User: The target is the cleavage/polyadenylation specificity factor A subunit N-terminal domain-containing protein of Dreissena polymorpha, possibly just one domain: MLLCFAVDRCVVSPTGDKLYIINRLQHKLLTLARDGTLVATLTFPAVESPQDVHVTPACQVLLICGMQILQIDSEGRSKLATLVTDRDGVYFPLSVCFSSTTSSIIVGMLMNNNIMVFRVK

The starting design is a 94-residue minibinder: DIYELIDNLSPKRVKKVAKNARIFLGWVIKMLKHQYSDDDEEAKKYRNFFKIHKKLLKENSDPEIIKIILKDIADFFKENGMDLLLQRFIDIIQ

Co-folded model of the target and the binder:
Amino acid sequence: MLLCFAVDRCVVSPTGDKLYIINRLQHKLLTLARDGTLVATLTFPAVESPQDVHVTPACQVLLICGMQILQIDSEGRSKLATLVTDRDGVYFPLSVCFSSTTSSIIVGMLMNNNIMVFRVK
Amino acid sequence: DIYELIDNLSPKRVKKVAKNARIFLGWVIKMLKHQYSDDDEEAKKYRNFFKIHKKLLKENSDPEIIKIILKDIADFFKENGMDLLLQRFIDIIQ
């Protein structure tokens, strides 16, 4: 079977037991088990389309959707929290990662080289 | 291509896409206001274009007119080298 357009981002959990896949055109986050079985599908409105996903060492799933950064449960089934919004000064976030050294979410944004840092409780 | 995607939108889908496009343009306008001074002539050109087209999408309900407006927005992104914004715009048309 040829998969030619479905995967825009693919991230493996730290334990290797989950694979998180973004399909931007279908506005979906797919979660697969180690054996390739589809565990969950989250579908978003087009204006909140998934753009990037990052998994912290603590298996916390961080997802860029539209102008927001969300925390998704580790099974990929539901939104646990909204962590960052445009009210925090974020516009068109492109990339997200977690720094364990500073316990912070680092956000790269469209149209400038500035890095936004948000502390995690 | 973006023009074929727009042309193939059903009348029902066009209405939803127009609402999404208005929201998208609102974010672009806010970003431009945040990143550039009011005296920047090029940024003023961009803000005025997006404000006008956001208003046009609100005021028009004819699917064929909406398609023309959407293509005009896509053209503007292309003409001004706004490839990342064009990519995000394509995502909301799907």
């Amino acid at each position: 079977m040829l998969l030619c357009f479905a995967v825009d981002r693919c991230v493996v959990s730290p334990t290797g037991d989950k694979l998180y896949i973004i399909n931007r055109l279908q506005h979906k986050l797919l979660t697969l088990a180690r054996d390739g079985t589809l565990v969950a599908t989250l579908t978003f409105p087009a204006v909140e389309s998934p753009q990037d996903v990052h998994v912290t060492p603590a298996c916390q799933v961080l997802l860029i959707c539209g102008m927001q950064i969300l925390q998704i449960d580790s099974e990929g089934r539901s939104k646990l929290a909204t962590l960052v919004t445009d009210r925090d000064g974020v516009y068109f976030p492109l990339s997200v990662c977690f720094s364990s050294t500073t316990s912070s979410i680092i956000v790269g944004m469209l149209m400038n080289n500035n890095i936004m840092v948000f502390r995690v409780k | 291509d973006i023009y074929e995607l727009i042309d193939n939108l059903s009348p029902k889908r066009v209405k939803k896409v127009a609402k999404n496009a208005r929201i998208f343009l609102g974010w672009v306008i806010k970003m431009l206001k945040h990143q550039y001074s009011d005296d920047d002539e090029e940024a003023k050109k961009y803000r005025n274009f997006f404000k006008i087209h956001k208003k046009l999408l609100k005021e028009n309900s004819d699917p064929e007119i909406i398609k023309i407006i959407l293509k005009d927005i896509a053209d503007f992104f292309k003409e001004n080298g706004m490839d990342l914004l064009l990519q995000r715009f394509i995502d909301i048309i799907q």

Where do they meet?

Model: Binder helix 2 lies across target Val47, Met67, Tyr91 and Phe92, a largely hydrophobic loop surface. Helix 5 shares Phe92 and reaches the target's polar Arg24, His27 and Gln51. All structures and binding effects here are computed, not measured, and may be mistaken.

User: The first step mutates binder His34, against target Tyr91, and Asp91, which salt-bridges target Arg24 and bonds to His27. Is binding impaired by His34→Gln with Asp91→Glu?

Model: Not at all; predicted binding is enhanced, and this becomes the template for further mutations. Gln34 keeps target Tyr91 and hydrogen-bonds to the Gly89 backbone. Glu91 rests against target Arg24 and bonds to Gln51. These gains may outweigh the backbone bonds that binder Arg88 loses.

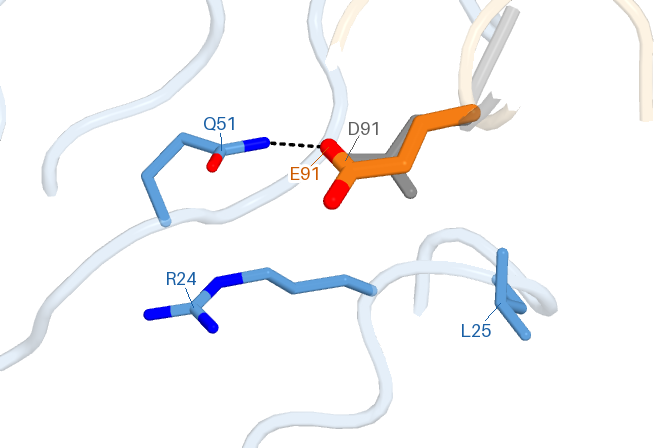
Asp91→Glu near target Arg24, Leu25 and Gln51, with the old side chain gray, the new orange and target residues blue. Here and below, any dashes link polar atoms that lie close in one sampled model; some don't hold up in repeat predictions, and the text doesn't count them.

User: Binder Lys30 touches target Tyr91, and Gln35 bonds to the target backbone at Leu110 and Met111. Assume Lys30→Trp and Gln35→Leu are introduced. Is binding predicted to drop?

Model: Yes, sharply, with no reliable placement of the binder. Leucine's side chain cannot make those bonds, and tryptophan may be too bulky.

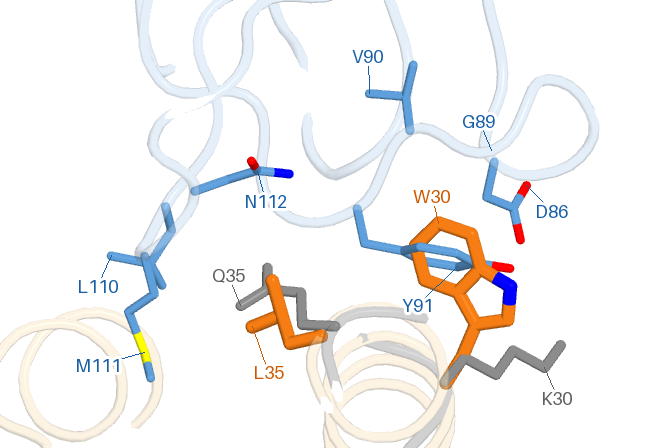
Gln35→Leu and Lys30→Trp near target Tyr91, Leu110 and Met111.

User: Binder Ile23 grazes target Val47, while Gln34 holds target Gly89 and Tyr91. What happens with Ile23→Tyr and Gln34→Lys?

Model: Binding probably deteriorates greatly. No convincing complex emerges, so losing glutamine's bond to the target backbone is only a possible cause.

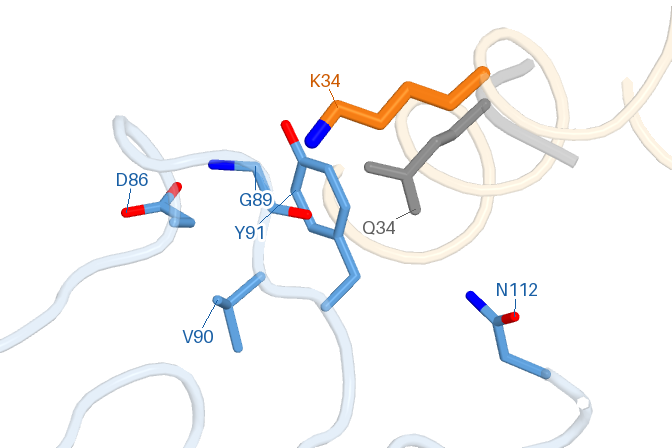
Gln34→Lys near target Gly89 and Tyr91.

User: Binder Leu84 meets target Leu110, and Gln94 meets target Leu25. In which direction do Leu84→Glu and Gln94→Asn push binding?

Model: Upward, by prediction, and both enter the template. Glu84 salt-bridges target Arg24 while lying against Leu94 and Leu110, and Asn94 bonds to the target's Leu25 backbone. Glutamate plausibly suits this border between charged and greasy surface.

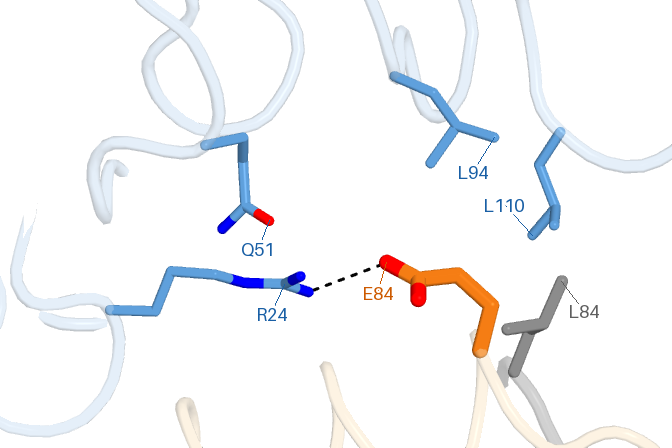
Leu84→Glu near target Arg24, Leu94 and Leu110.

User: Binder Lys30 leans on target Tyr91, and Ile92 on target Val47. Does the Lys30→Arg, Ile92→Asn variant enhance binding?

Model: No, it greatly reduces predicted binding. Arg30 retains its partner, but Asn92 only brushes target Ala46 and Val47, and binder Glu84 loses its salt bridge. A polar amide may fit that nonpolar patch poorly.

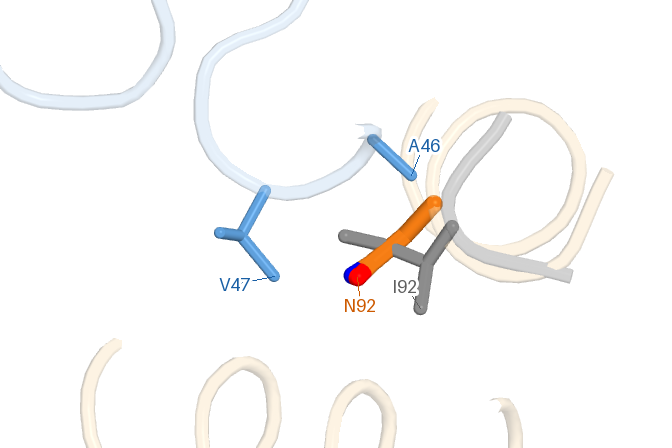
Ile92→Asn near target Ala46 and Val47.

User: Binder Glu84 pairs with target Arg24, which binder Gln87 skims. Is binding impaired by Glu84→Arg with Gln87→Glu?

Model: Yes, severely in the prediction, leaving the binder's position uncertain. Arg84 may repel target Arg24, and the acid at 87 apparently cannot compensate.

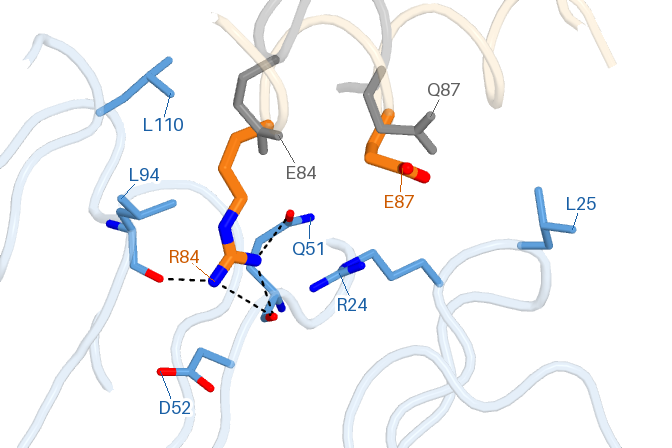
Glu84→Arg and Gln87→Glu near target Arg24 and Leu25.

User: Binder Trp27 covers target Val47, Met67, Tyr91 and Phe92, while Glu91 engages target Arg24, His27 and Gln51. Given Trp27→His and Glu91→Asp, is binding predicted to drop?

Model: Yes, steeply. His27 loses target Val47, and Asp91 keeps only the salt bridge to target Arg24. Both smaller side chains seem to lack reach.

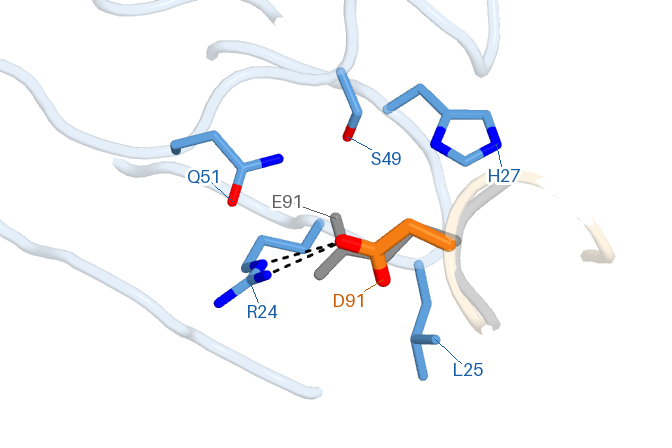
Glu91→Asp near target Arg24, His27 and Gln51.

User: Binder Phe24 and Arg88 both touch target Phe92, and Arg88 also meets target Gln51 and the Pro93 backbone. What happens with Phe24→Leu and Arg88→Lys?

Model: Binding probably deteriorates badly, and no dependable pose appears. Lysine keeps the charge but lacks arginine's broad hydrogen-bonding head, though the leucine could also be responsible.

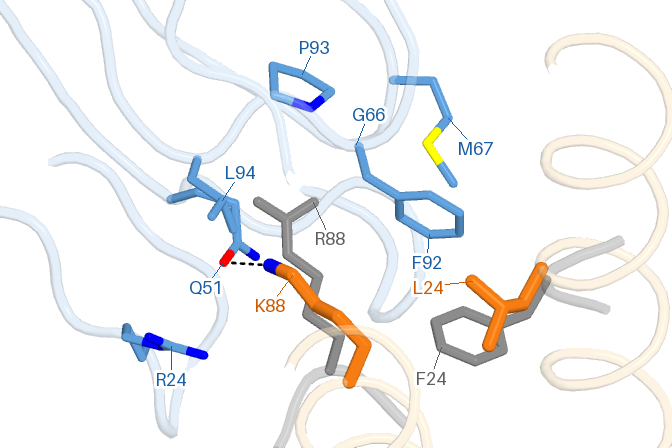
Arg88→Lys and Phe24→Leu near target Gln51, Phe92 and Pro93.

User: Binder Phe24 and Trp27 share target Phe92, Gln35 contacts target Leu110 and Met111, and Gln87 skims target Arg24 and Leu25. Which way do Phe24→Ile, Trp27→Tyr, Gln35→Lys and Gln87→Met push binding?

Model: Upward in the model, so all four join the template. Ile24 meets target Val47, and Tyr27 trades that contact for target Asp86 while keeping Met67, Tyr91 and Phe92. Lys35 bonds to the target's Met111 backbone, and Met87 settles on target Leu25. Packing may improve, but no single mutation can be credited.

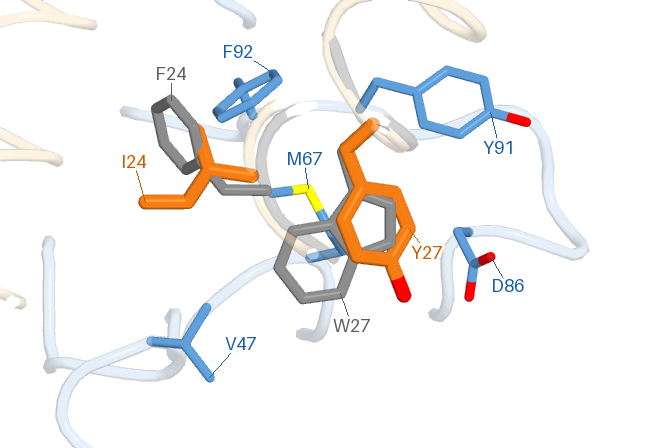
Trp27→Tyr and Phe24→Ile near target Val47, Asp86 and Phe92.

User: Binder Lys30 touches target Tyr91, and Arg88 now bonds to target Gln51 beside Phe92. Does Lys30→Ile with Arg88→Asn enhance binding?

Model: No, expected binding falls heavily, without a trustworthy complex. Both replacements may be too short to reach those partners.

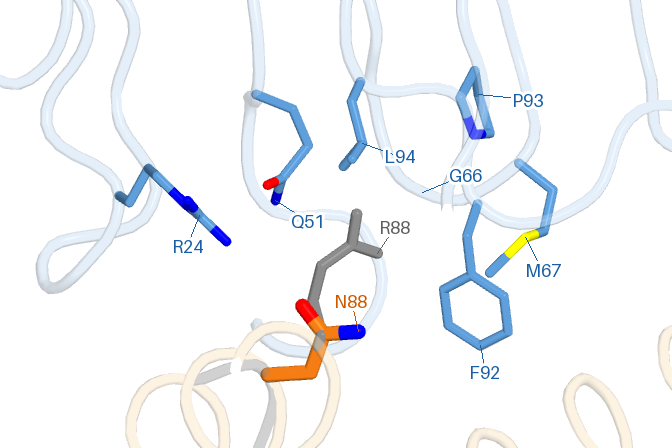
Arg88→Asn near target Gln51 and Phe92.

User: Binder Asp1, in a loop, and Ile68, in helix 4, make no lasting target contact. Is binding impaired by Asp1→Ser and Ile68→Lys?

Model: No, it is predicted to improve, and the template takes both. Neither new residue engages the target. Binder Ile24 gains contact with target Phe92, but the contacts do not explain how these mutations help.

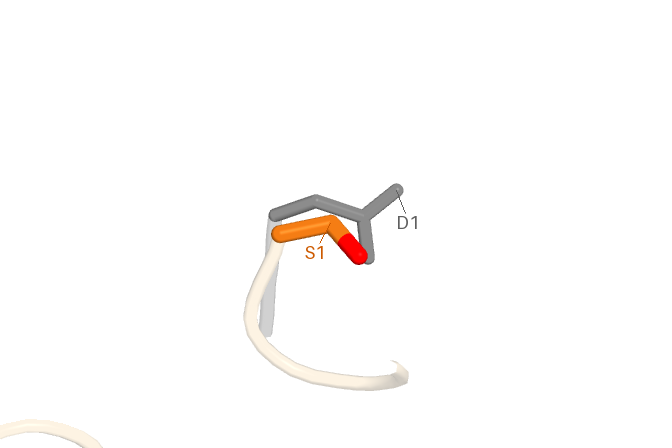
Asp1→Ser, with no target residue close enough to draw.

User: Binder Met31 sits on target Tyr91, Phe92 and Leu110. Glu84 pairs with target Arg24, Arg88 bonds to target Gln51, and Asn94 grazes target Leu25 and His27. Assuming Met31→Phe, Glu84→Leu, Arg88→Phe and Asn94→Gln, is binding predicted to drop?

Model: Yes, drastically, and the arrangement is unresolved. Removing a salt bridge and a hydrogen bond together is a plausible cause.

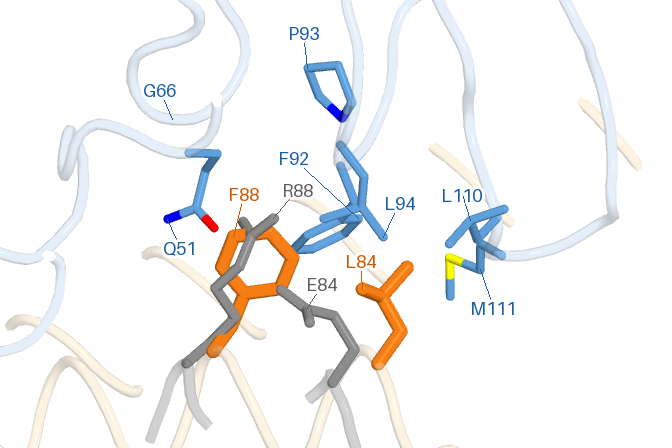
Arg88→Phe and Glu84→Leu near target Gln51, Phe92 and Leu110.

User: Binder Arg88 and Glu91 both bond to target Gln51. What happens when the binder carries Arg88→Phe and Glu91→Asp?

Model: Binding probably deteriorates greatly. Phe88 lies against target Gln51, Phe92 and Leu94, and Asp91 still pairs with target Arg24. Both bonds to Gln51 vanish, however, as does binder Glu84's salt bridge. Packing seems a poor substitute for this polar network.

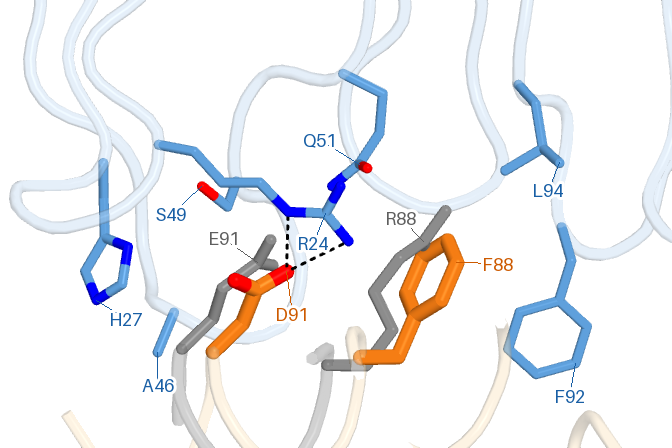
Arg88→Phe and Glu91→Asp near target Arg24, Gln51 and Phe92.

User: Binder Val28 touches target Phe92, and Glu91 links target Arg24, His27 and Gln51. In which direction do Val28→Pro and Glu91→Met push binding?

Model: Far downward, by prediction, with no settled pose. Proline may distort helix 2, and methionine cannot form the salt bridge.

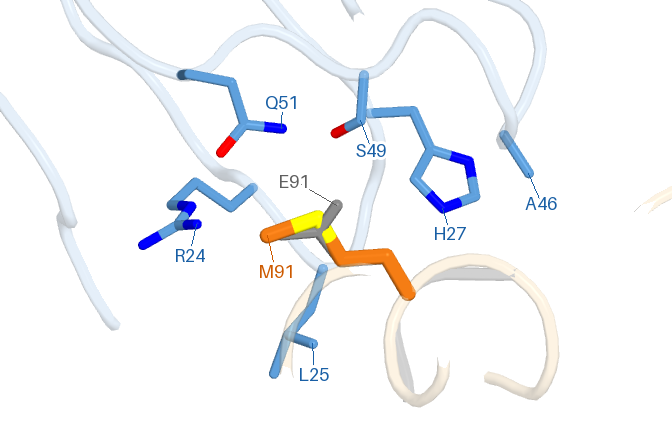
Glu91→Met near target Arg24, His27 and Gln51.

User: Binder Asn20 meets target Val47, Lys30 and Gln34 flank target Tyr91, and Arg88 holds target Gln51. Does combining Asn20→Ile, Lys30→Ile, Gln34→Tyr and Arg88→Tyr enhance binding?

Model: No, modelled binding is much weaker, and the binder cannot be placed reliably. The tyrosines may fail to reproduce the bonds to target Gly89 and Gln51.

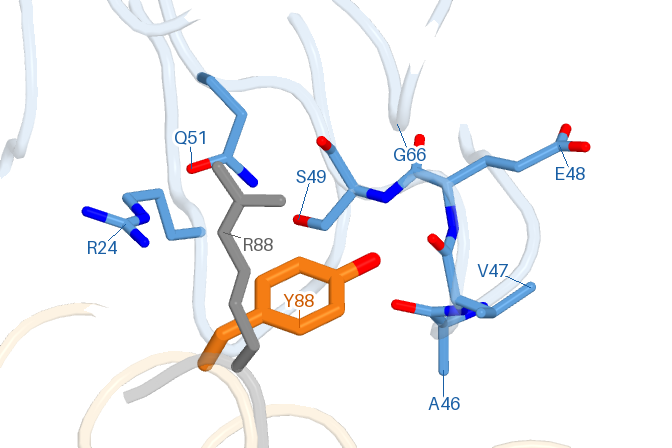
Arg88→Tyr near target Arg24, Ser49 and Gln51.

User: Binder Lys30 rests on target Tyr91, and Lys35 bonds to the target's Met111 backbone. Is binding impaired by Lys30→Gln and Lys35→Arg?

Model: Yes, predicted binding is impaired. Gln30 keeps its partner and Arg35 adds contacts with target Met109, Leu110 and Asn112, while binder Met31 loses target Leu110. The contacts offer no clear explanation.

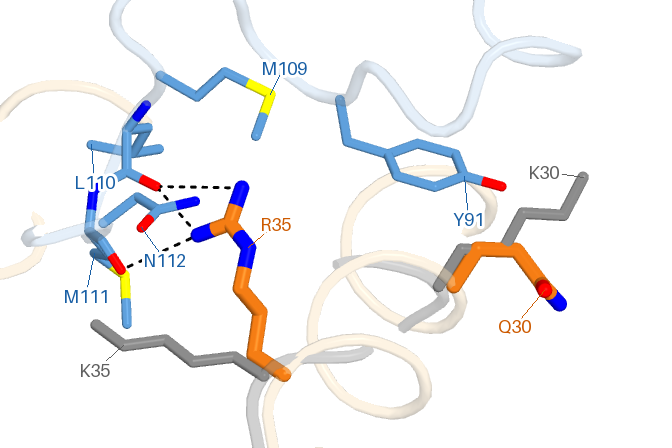
Lys35→Arg and Lys30→Gln near target Tyr91, Met111 and Asn112.

User: Binder Lys30 still contacts target Tyr91, and Glu84 contacts target Arg24, Leu94 and Leu110. Assume Lys30→His and Glu84→Tyr. Is binding predicted to drop?

Model: Yes, by a wide margin, with no credible complex. Tyrosine forfeits the charge pairing, and histidine may pack less well than lysine's flexible chain.

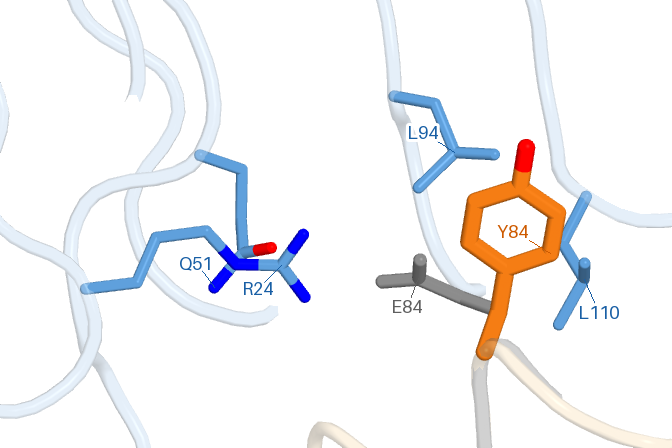
Glu84→Tyr near target Arg24, Leu94 and Leu110.

User: Binder Ile24 and Tyr27 cover the patch around target Phe92, Glu84 pairs with target Arg24, and Asn94 brushes target Leu25. What happens with Ile24→Phe, Tyr27→Arg, Glu84→Gln and Asn94→Gln?

Model: Binding probably deteriorates severely. Arg27 salt-bridges target Glu48 but leaves Tyr91, Phe24 loses target Val47, and Gln94 rests on target Leu25. Gln84 swaps its salt bridge for a bond to the target's Met111 backbone. The new polar contacts apparently cannot repay the losses.

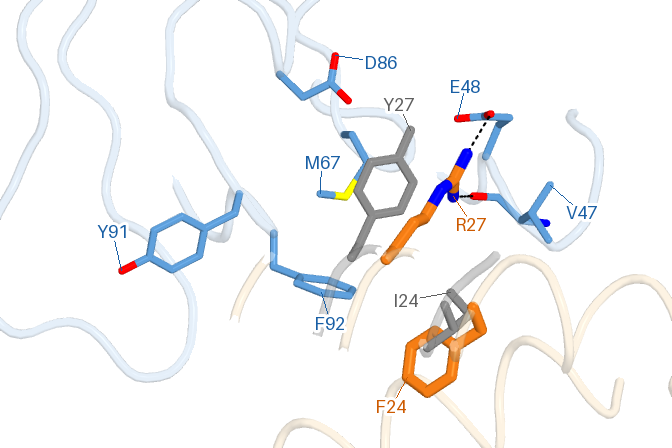
Tyr27→Arg and Ile24→Phe near target Val47, Glu48 and Phe92.

User: Binder Met31 and Leu85 both touch target Phe92 and Leu110, while Glu84 and Glu91 pair with target Arg24. Which way do Met31→Arg, Glu84→Thr, Leu85→Met and Glu91→Lys push binding?

Model: Steeply downward in the prediction, with no clear docking. Likely reasons are a charge placed on hydrophobic surface and the removal of both acids beside target Arg24.

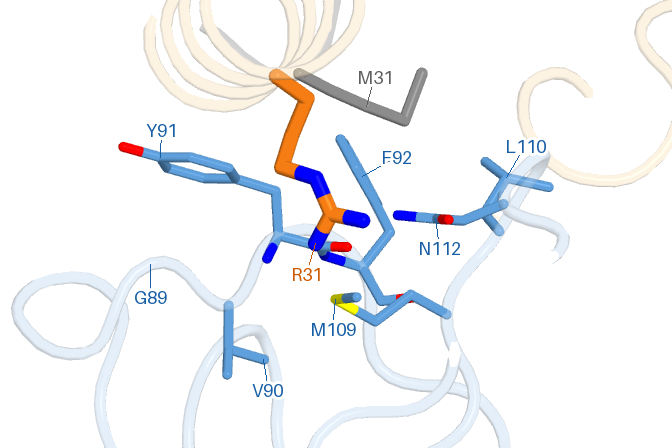
Met31→Arg near target Tyr91, Phe92 and Leu110.

User: Which design comes out best overall?

Model: The template that takes in Asp1→Ser and Ile68→Lys: SIYELIDNLSPKRVKKVAKNARIILGYVIKMLKQKYSDDDEEAKKYRNFFKIHKKLLKENSDPEIIKKILKDIADFFKENGMDELLMRFIEIIN

It also carries Phe24→Ile, Trp27→Tyr, His34→Gln, Gln35→Lys, Leu84→Glu, Gln87→Met, Asp91→Glu and Gln94→Asn. It is predicted to bind far better than the start, with a confidently modelled interface.

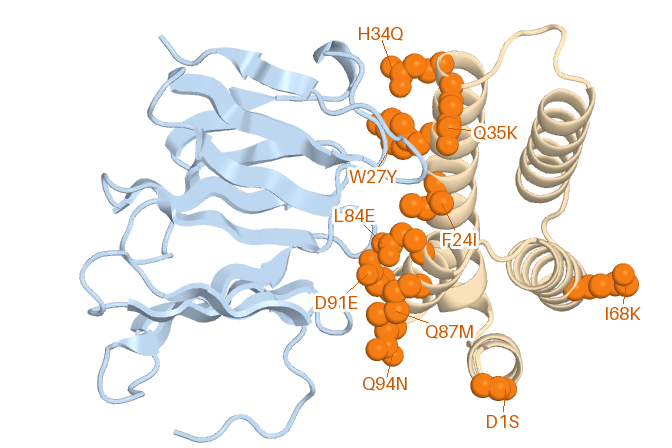
The final complex, with the target pale blue, the binder pale orange and side chains that differ from the start as orange spheres.

User: What does this target want from a binder?

Model: The predictions favor hydrophobic cover over target Val47, Met67, Tyr91, Phe92 and Leu110, supplied by binder Ile24, Tyr27, Val28, Met31, Leu85 and Ile92. At the rim, they favor binder Lys30 against target Tyr91, Met87 against target Leu25, and Gln34 and Lys35 bonding to the target backbone. On the polar side, they favor glutamates at binder 84 and 91 around target Arg24, with binder Arg88 and Glu91 bonding to target Gln51.

They disfavor replacing binder Lys30 or Arg88, shortening Glu91, removing or reversing either acid, or introducing proline at 28, arginine at 27 or 31, or asparagine at 92. Because the mutations always come in groups, each single-position preference remains an inference.